Designing a nanobody against a bacterial PqqD family protein

A lone tyrosine stands among the valines and leucines of a patch of strands on this bacterial PqqD family protein, with polar loops nearby. Here a nanobody binder is mutated against that patch. Every structure and binding effect described is computed, and none is measured.

Target sequence: MNKSKKSFKIADEVVVSKINDESVLLNLNTGIYFQVNDLGSFIISELSEFISLNSLQNKIMKNFDVTASECESDLLKFIEALEEKNLLHFQ

Starting nanobody: QVQLQESGGGLVQAGGSLRLSCAASAAISSFLIMGWYRQAPGKERAAAAAAASDGRTAAADSVKGRFTISRDNAKNTVYLQMNSLKPEDTAVYYCAAMERGSTEFDYWGQGTQVTVSS

Here is the predicted structure of the unmutated complex.
């Protein structure tokens, strides 16, 4: 899967605003608005710079009580959702 | 009841700079997102730049590297610094604010004209 070989971050044209423990994202080019829960908000905060999927998973497991298999599955789904909504830049 | 008042528009030559201001009648720290939008003749209104309440910012691809949004919470004012201006930046520029809990911009200014001559 090509995501395991790439680094990614939140796209430069996306503004992120935090509300309580959650976050909203707005893509200024497309107008897409997306809201994420507290785990999503943590993930978004780590995507301010390019990061690999593996490094991101390690950071989640250090800060949340999740199993490696739960984390891997949920993270992949979340990253795919962000990609589908044009919220990511890849490198 | 929130009022947004833009100022600083005008005529400028290509390559020049201009700074727009947006004074708000309410504390700007209370908004989820504030932004600058622009509408060129015959085009739909489009985002230029936006800032979150915690100071994070973004700019649309068409102005990235040239336009910078900034905030002064003490003055309840948001700025748009526009550098390396091009004729295609000619537009009416609108200040906008999104309330917490909203999914769209709730308040809009009347607009200020920016004209960039070649």
């Amino acid at each position: 899967m090509n995501k395991s070989k790439k680094s990614f971050k939140i796209a430069d044209e996306v503004v992120v605003s935090k509300i309580n423990d959650e976050s909203v994202l707005l893509n200024l080019n497309t107008g897409i608005y997306f809201q994420v829960n507290d785990l999503g908000s943590f993930i978004i905060s780590e995507l301010s710079e390019f990061i690999s999927l593996n490094s991101l998973q390690n950071k989640i497991m250090k800060n949340f009580d999740v199993t490696a298999s739960e984390c891997e599955s949920d993270l992949l789904k979340f990253i795919e959702a962000l990609e589908e909504k044009n919220l990511l830049h890849f490198q | 009841q929130v009022q947004l008042q833009e100022s600083g528009g005008g005529l400028v030559q290509a390559g020049g700079s201009l700074r727009l201001s947006c004074a708000a009648s309410a504390a700007i720290s209370s908004f989820l997102i504030m932004g600058w939008y622009r509408q060129a003749p015959g085009k739909e209104r489009a985002a230029a730049a936006a800032a979150a309440s915690d100071g994070r910012t973004a700019a649309a691809d068409s102005v990235k590297g040239r336009f910078t949004i900034s905030r002064d919470n003490a003055k309840n004012t948001v700025y748009l610094q526009m550098n390396s201006l091009k004729p295609e930046d000619t537009a009416v520029y609108y200040c906008a604010a999104m309330e917490r809990g909203s999914t769209e911009f709730d308040y809009w200014g009347q607009g200020t004209q920016v004209t960039v001559s070649s």

Numbering is sequential along each chain, with no antibody scheme. At the start, the binder's CDR1 and CDR2 lie against the target's V15 to S17, CDR3 reaches the target's L26 and Y33, and the framework meets the target's loops. Each mutant is made from, and compared with, the best design so far, called the template.

What is the predicted binding outcome of A51I in CDR2?

Result: An improvement, so A51I enters the template. Isoleucine, like alanine, only grazes the target's V15, but the binder's S53 gains backbone and side-chain hydrogen bonds to the target's S17. The larger residue may help indirectly by settling the loop.

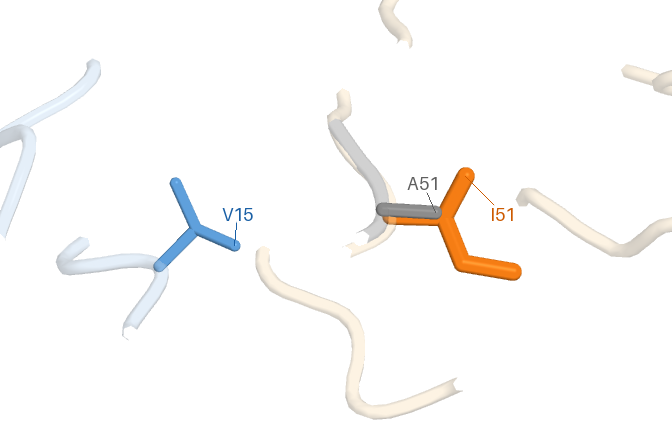
A51I beside the target's V15, with the old side chain gray, the new one orange and target residues blue. Each close-up shows one of several predicted models, with close polar atoms joined by dashes; a bond that most other predictions lack is treated as absent in the text.

Is the binder predicted to bind better with R100N and F105L in CDR3?

Result: No, worse. The binder's R100 hydrogen-bonds to the backbone of the target's K18, whereas the shorter asparagine rests against I19. Leucine at 105 gives up phenylalanine's contact with the target's L26. Either loss could matter, and neither mutation is kept.

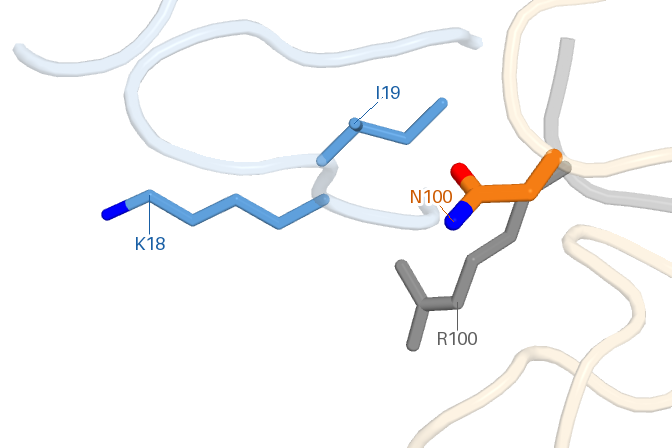
R100N near the target's K18 and I19.

Would L32Y in CDR1 with S53N in CDR2 be expected to mature affinity?

Result: No, predicted affinity erodes sharply. Tyrosine keeps leucine's contacts with the target's S17 and V24 and adds I19. Asparagine also leans on I19, but loses serine's hydrogen bonds to S17. Two enlarged side chains may crowd this strand.

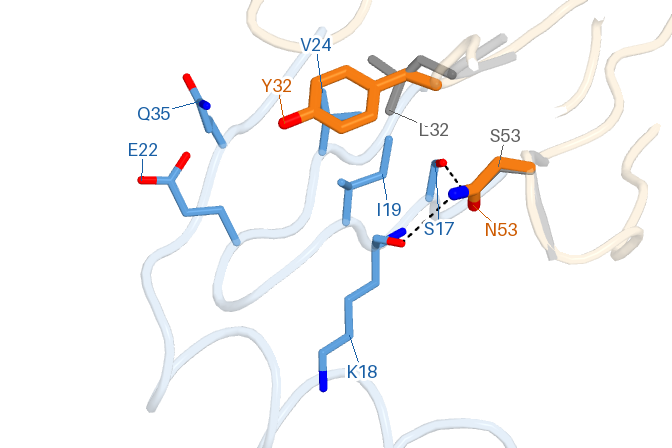
L32Y and S53N around the target's S17, I19 and V24.

What does S53D do to predicted binding?

Result: A large reduction. Aspartate still hydrogen-bonds to the target's S17, although the backbone bond goes. A charged group is costly to strip of water, which may make it a poor substitute for a small, neutral hydroxyl.

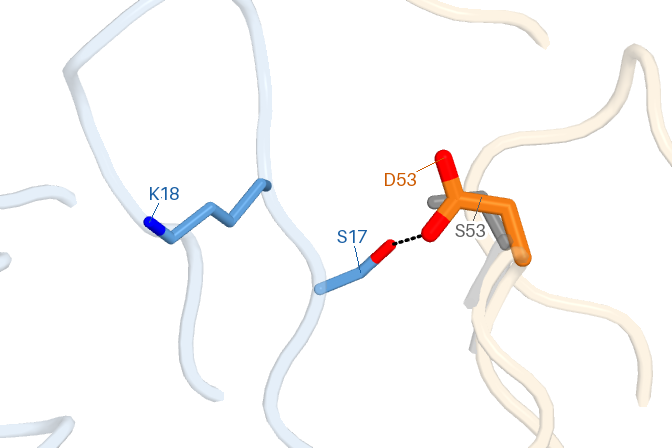
S53D beside the target's S17 and K18.

Does the modelled binder bind better with A59L in CDR2?

Result: No, worse. Both alanine and leucine merely brush the target's D12, E13 and L28. The added bulk finds no new packing, and the contacts do not explain the decline.

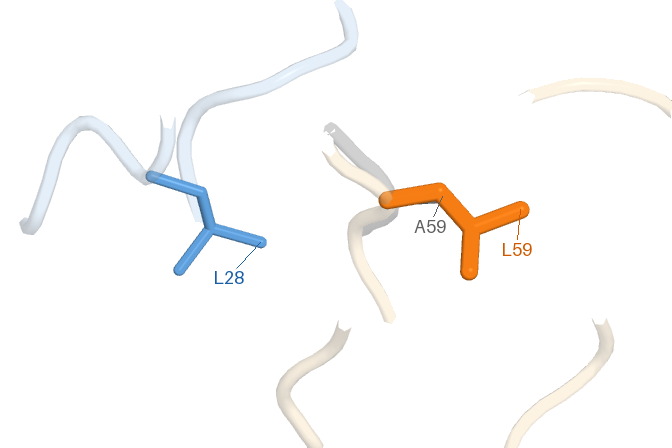
A59L near the target's L28.

Would F105L alone count as affinity-maturing in the predictions?

Result: No, predicted affinity falls steeply. Leucine leaves the target's L26 and only skims Y33, while the binder's I33 loses the target's V15. The phenyl ring probably supplies the reach needed to cover this hydrophobic spot. Why the mutation costs less alongside R100N is unclear.

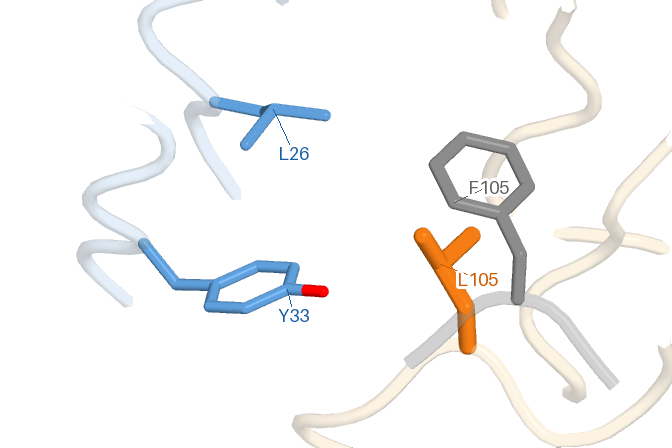
F105L with the target's L26 and Y33.

What is the computed outcome of L32N in CDR1 with A50S in CDR2?

Result: A large reduction, with no reliable placement of the binder. In the template, the binder's L32 lies against the target's S17 and V24, and its A50 against the target's V15 and L28. Polar groups plausibly suit these largely greasy surroundings poorly, though the blame cannot be divided.

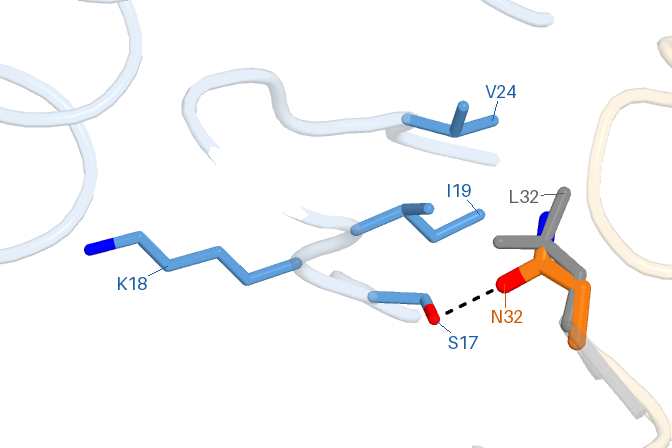
L32N near the target's S17, I19 and V24.

Is binding expected to be better with L32I?

Result: No, worse. Isoleucine keeps the backbone hydrogen bond to the target's S17 and the contact with V24, but its packing shifts from S17 to I19. The two side chains are the same size, so branching next to the backbone may be the drawback.

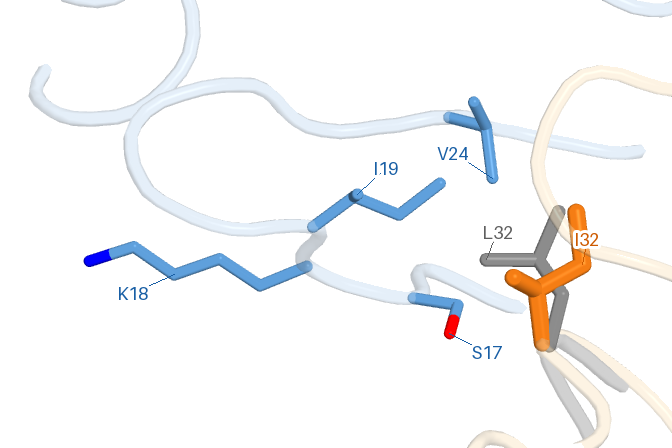
L32I among the target's S17, I19 and V24.

Would E104Y in CDR3 be predicted to mature affinity?

Result: No, predicted affinity erodes. Neither glutamate nor tyrosine holds a lasting contact with the target, and the binder's distant R56 slips off the target's V16. The contacts offer no direct explanation.

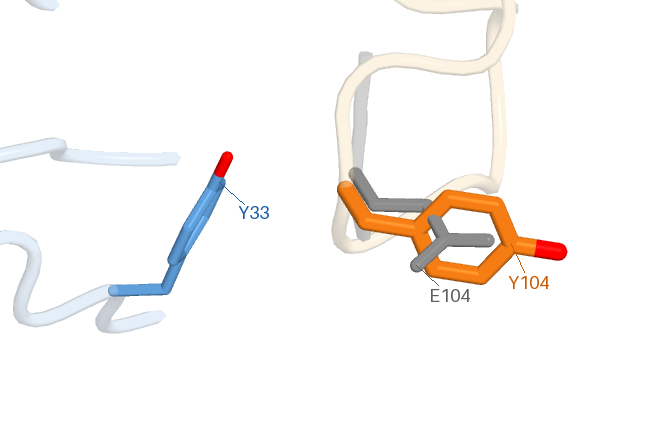
E104Y near the target's Y33.

What is the modelled outcome of I51F and A58D, both in CDR2?

Result: A large reduction, and the binder's position becomes uncertain. The binder's A58 sits against the target's E13 and V15, so aspartate would bring a negative charge beside another. Phenylalanine at 51, where isoleucine hardly meets the target, might also distort the loop.

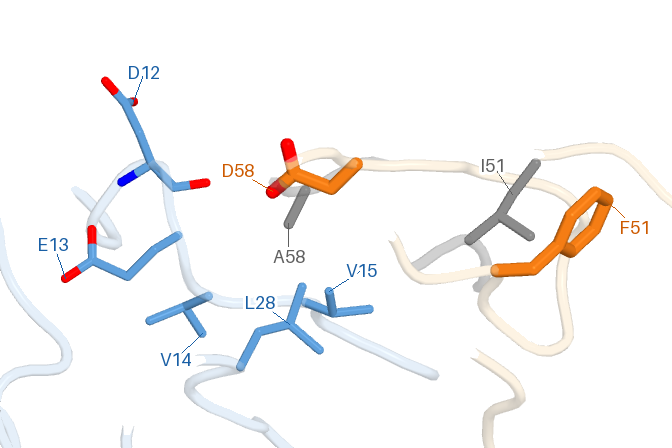
A58D and I51F near the target's E13, V15 and L28.

Is the binder predicted to bind better with A52S in CDR2 and T103N in CDR3?

Result: No, about the same, and the template stays. Serine keeps alanine's contact with the target's S17 and adds a hydrogen bond to the backbone of V16. Asparagine sits more closely on the target's Y33 than threonine does. The binder's S53, however, loses its backbone bond to the target's S17, so gains and losses may cancel.

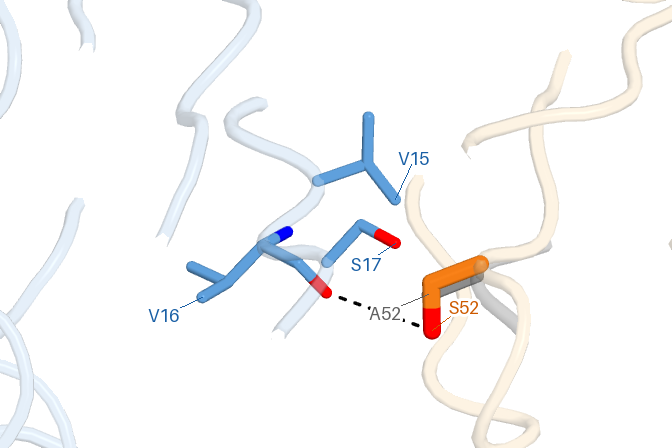
A52S beside the target's V15, V16 and S17.

Would M98I in CDR3 be expected to mature affinity?

Result: No, predicted affinity drops heavily. Methionine lies against the target's Y33, while isoleucine has no stable target contact. A long, flexible side chain seems to reach the ring where a shorter, branched one cannot.

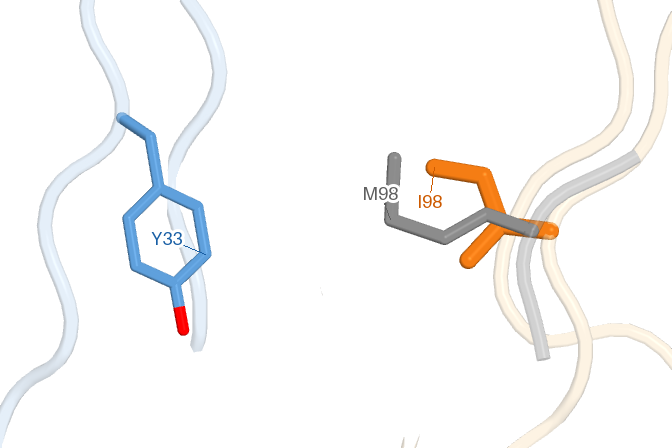
M98I near the target's Y33.

What is the predicted binding outcome of L32F?

Result: A large reduction. Like tyrosine earlier, phenylalanine retains the target's S17 and V24 and adds I19, and again the binder's R56 leaves the target's V16. An aromatic ring may be too bulky here, shifting the binder even as it touches more of the target.

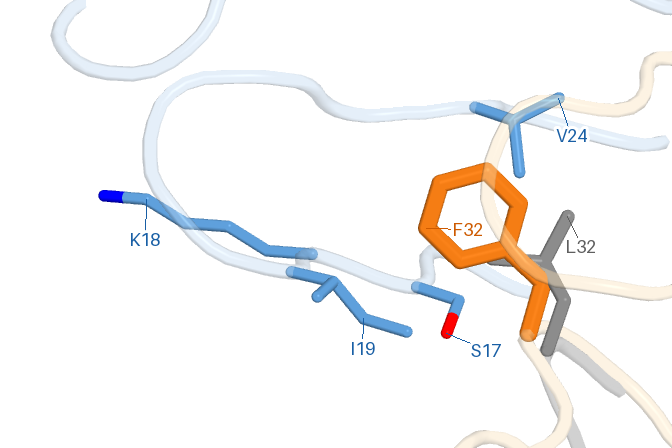
L32F among the target's S17, I19 and V24.

Does the computed binding improve with S53H and R56M in CDR2?

Result: No, it worsens. Histidine keeps the backbone bond to the target's S17 and touches I19, but lacks serine's side-chain bond. Methionine extends arginine's packing on the target's V16 to V15. The loss fits a preference for serine at 53, though the mutations are not separated.

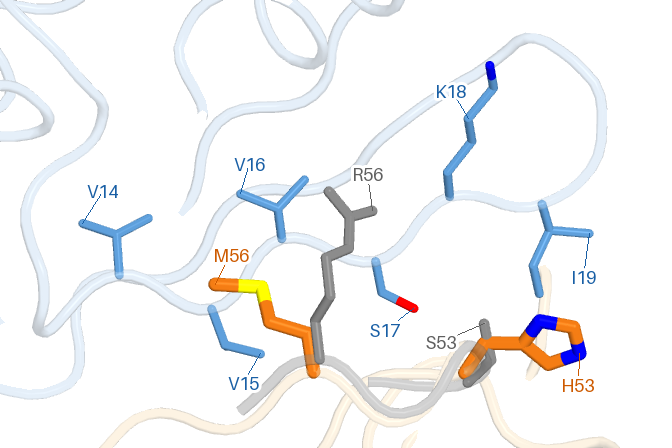
S53H and R56M along the target's V14 to I19.

Would A52I in CDR2 with T103L in CDR3 be predicted to mature affinity?

Result: No, predicted affinity erodes severely, and no dependable pose emerges. The binder's A52 sits directly on the target's S17, a space that accepts serine but may be too tight for isoleucine. T103 hardly touches the target's Y33, yet a role for its replacement cannot be excluded.

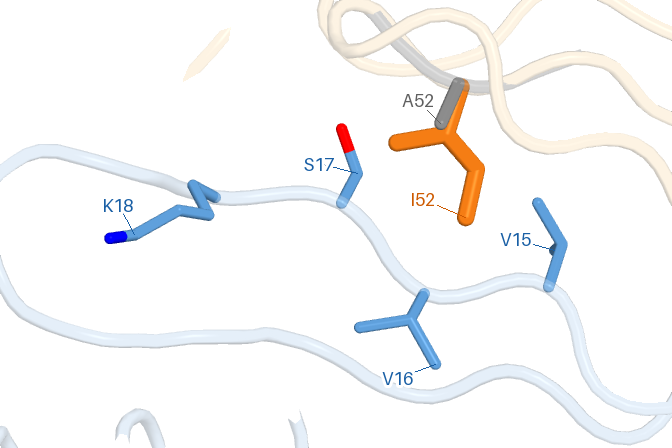
A52I, overlaid on the template's pose, beside the target's V15 to K18.

What is the modelled outcome of I33L in CDR1?

Result: A large reduction. Leucine keeps isoleucine's contacts with the target's V15 and L26 and adds S17 and V24, while the binder's R56 loses the target's V16. A longer contact list does not explain the fall; isoleucine's shape may simply seat the binder better.

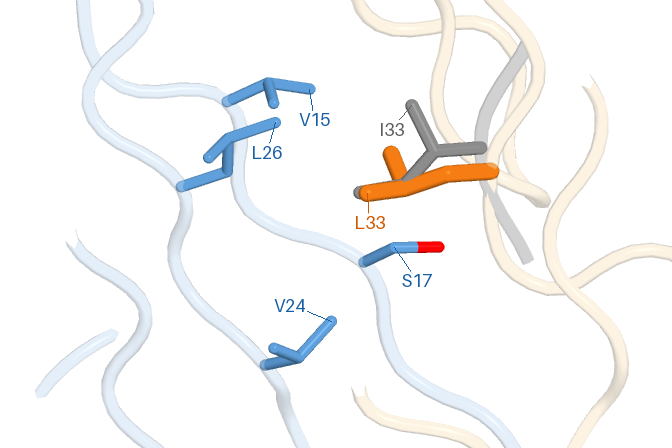
I33L among the target's V15, S17, V24 and L26.

Is the binder expected to bind better with T103I and E104P in CDR3?

Result: Yes, better, and both join the template. Isoleucine, like threonine, only brushes the target's Y33, but proline packs against that ring where glutamate had no steady contact. Proline suits aromatic faces and may stiffen the loop, although neither mutation is tested alone. CDR1 also shifts: the binder's L32 trades packing on the target's S17 and V24 for I19, and its I33 trades the target's L26 for S17.

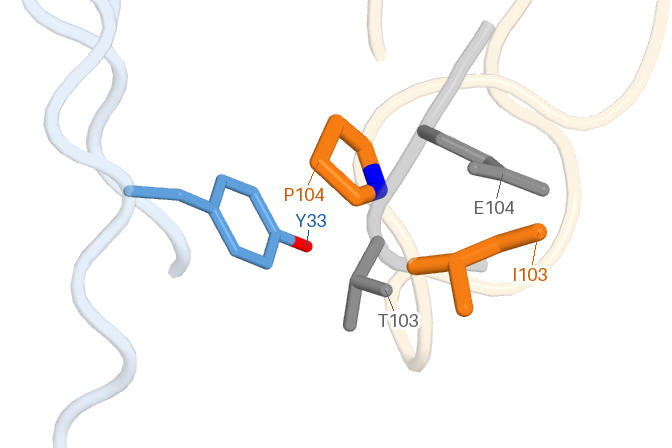
T103I and E104P beside the target's Y33.

Would M98L count as affinity-maturing in the predictions?

Result: No, predicted affinity erodes, and methionine stays. Leucine still meets the target's Y33, but the binder's P104 loses that ring and its G101 loses a backbone hydrogen bond to the target's Q35. As with isoleucine, branching seems to fit poorly, here perhaps by displacing the neighboring loop.

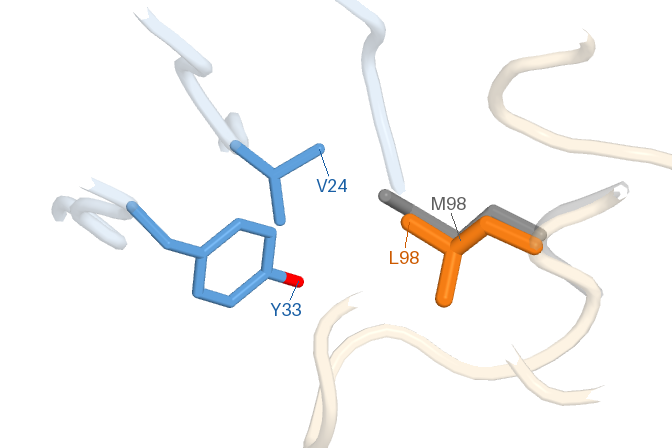
M98L near the target's V24 and Y33.

The best design overall carries A51I, T103I and E104P. It is predicted to bind better than the start, with a confidently modelled interface.

Final nanobody: QVQLQESGGGLVQAGGSLRLSCAASAAISSFLIMGWYRQAPGKERAAAAAIASDGRTAAADSVKGRFTISRDNAKNTVYLQMNSLKPEDTAVYYCAAMERGSIPFDYWGQGTQVTVSS

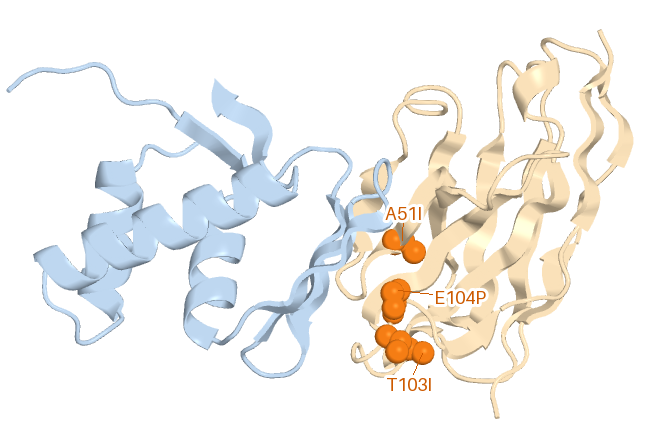
The final complex, with the target pale blue, the binder pale orange and the side chains that differ from the start as orange spheres.

The predictions favor a binder that covers the target's V15, L26 and L28 with well-fitted nonpolar side chains: isoleucine at 33, phenylalanine at 105, and alanines at 47, 50 and 60. Along the target's S17, they favor leucine at binder position 32 for its shape, a small residue at 52 and serine at 53 for its hydrogen bond, with isoleucine at 51 supporting the loop.

Around the target's Y33, they favor flexible methionine at binder position 98 and the isoleucine and proline pair at 103 and 104, with the backbone of the binder's G101 bonding to the target's Y33 and Q35. The binder's K64 forms a salt bridge with the target's D12, and its D61 hydrogen-bonds to the target's N29, though neither is tested by mutation.

The predictions disfavor aromatic rings at binder position 32, a negative charge at 53, branched replacements at 98 and leucine at 33, 59 or 105. Paired mutants also caution against polar groups at 32 and 50, bulk at 52 and an acid at 58. On this target, the shape of a side chain appears to matter more than how many residues it touches.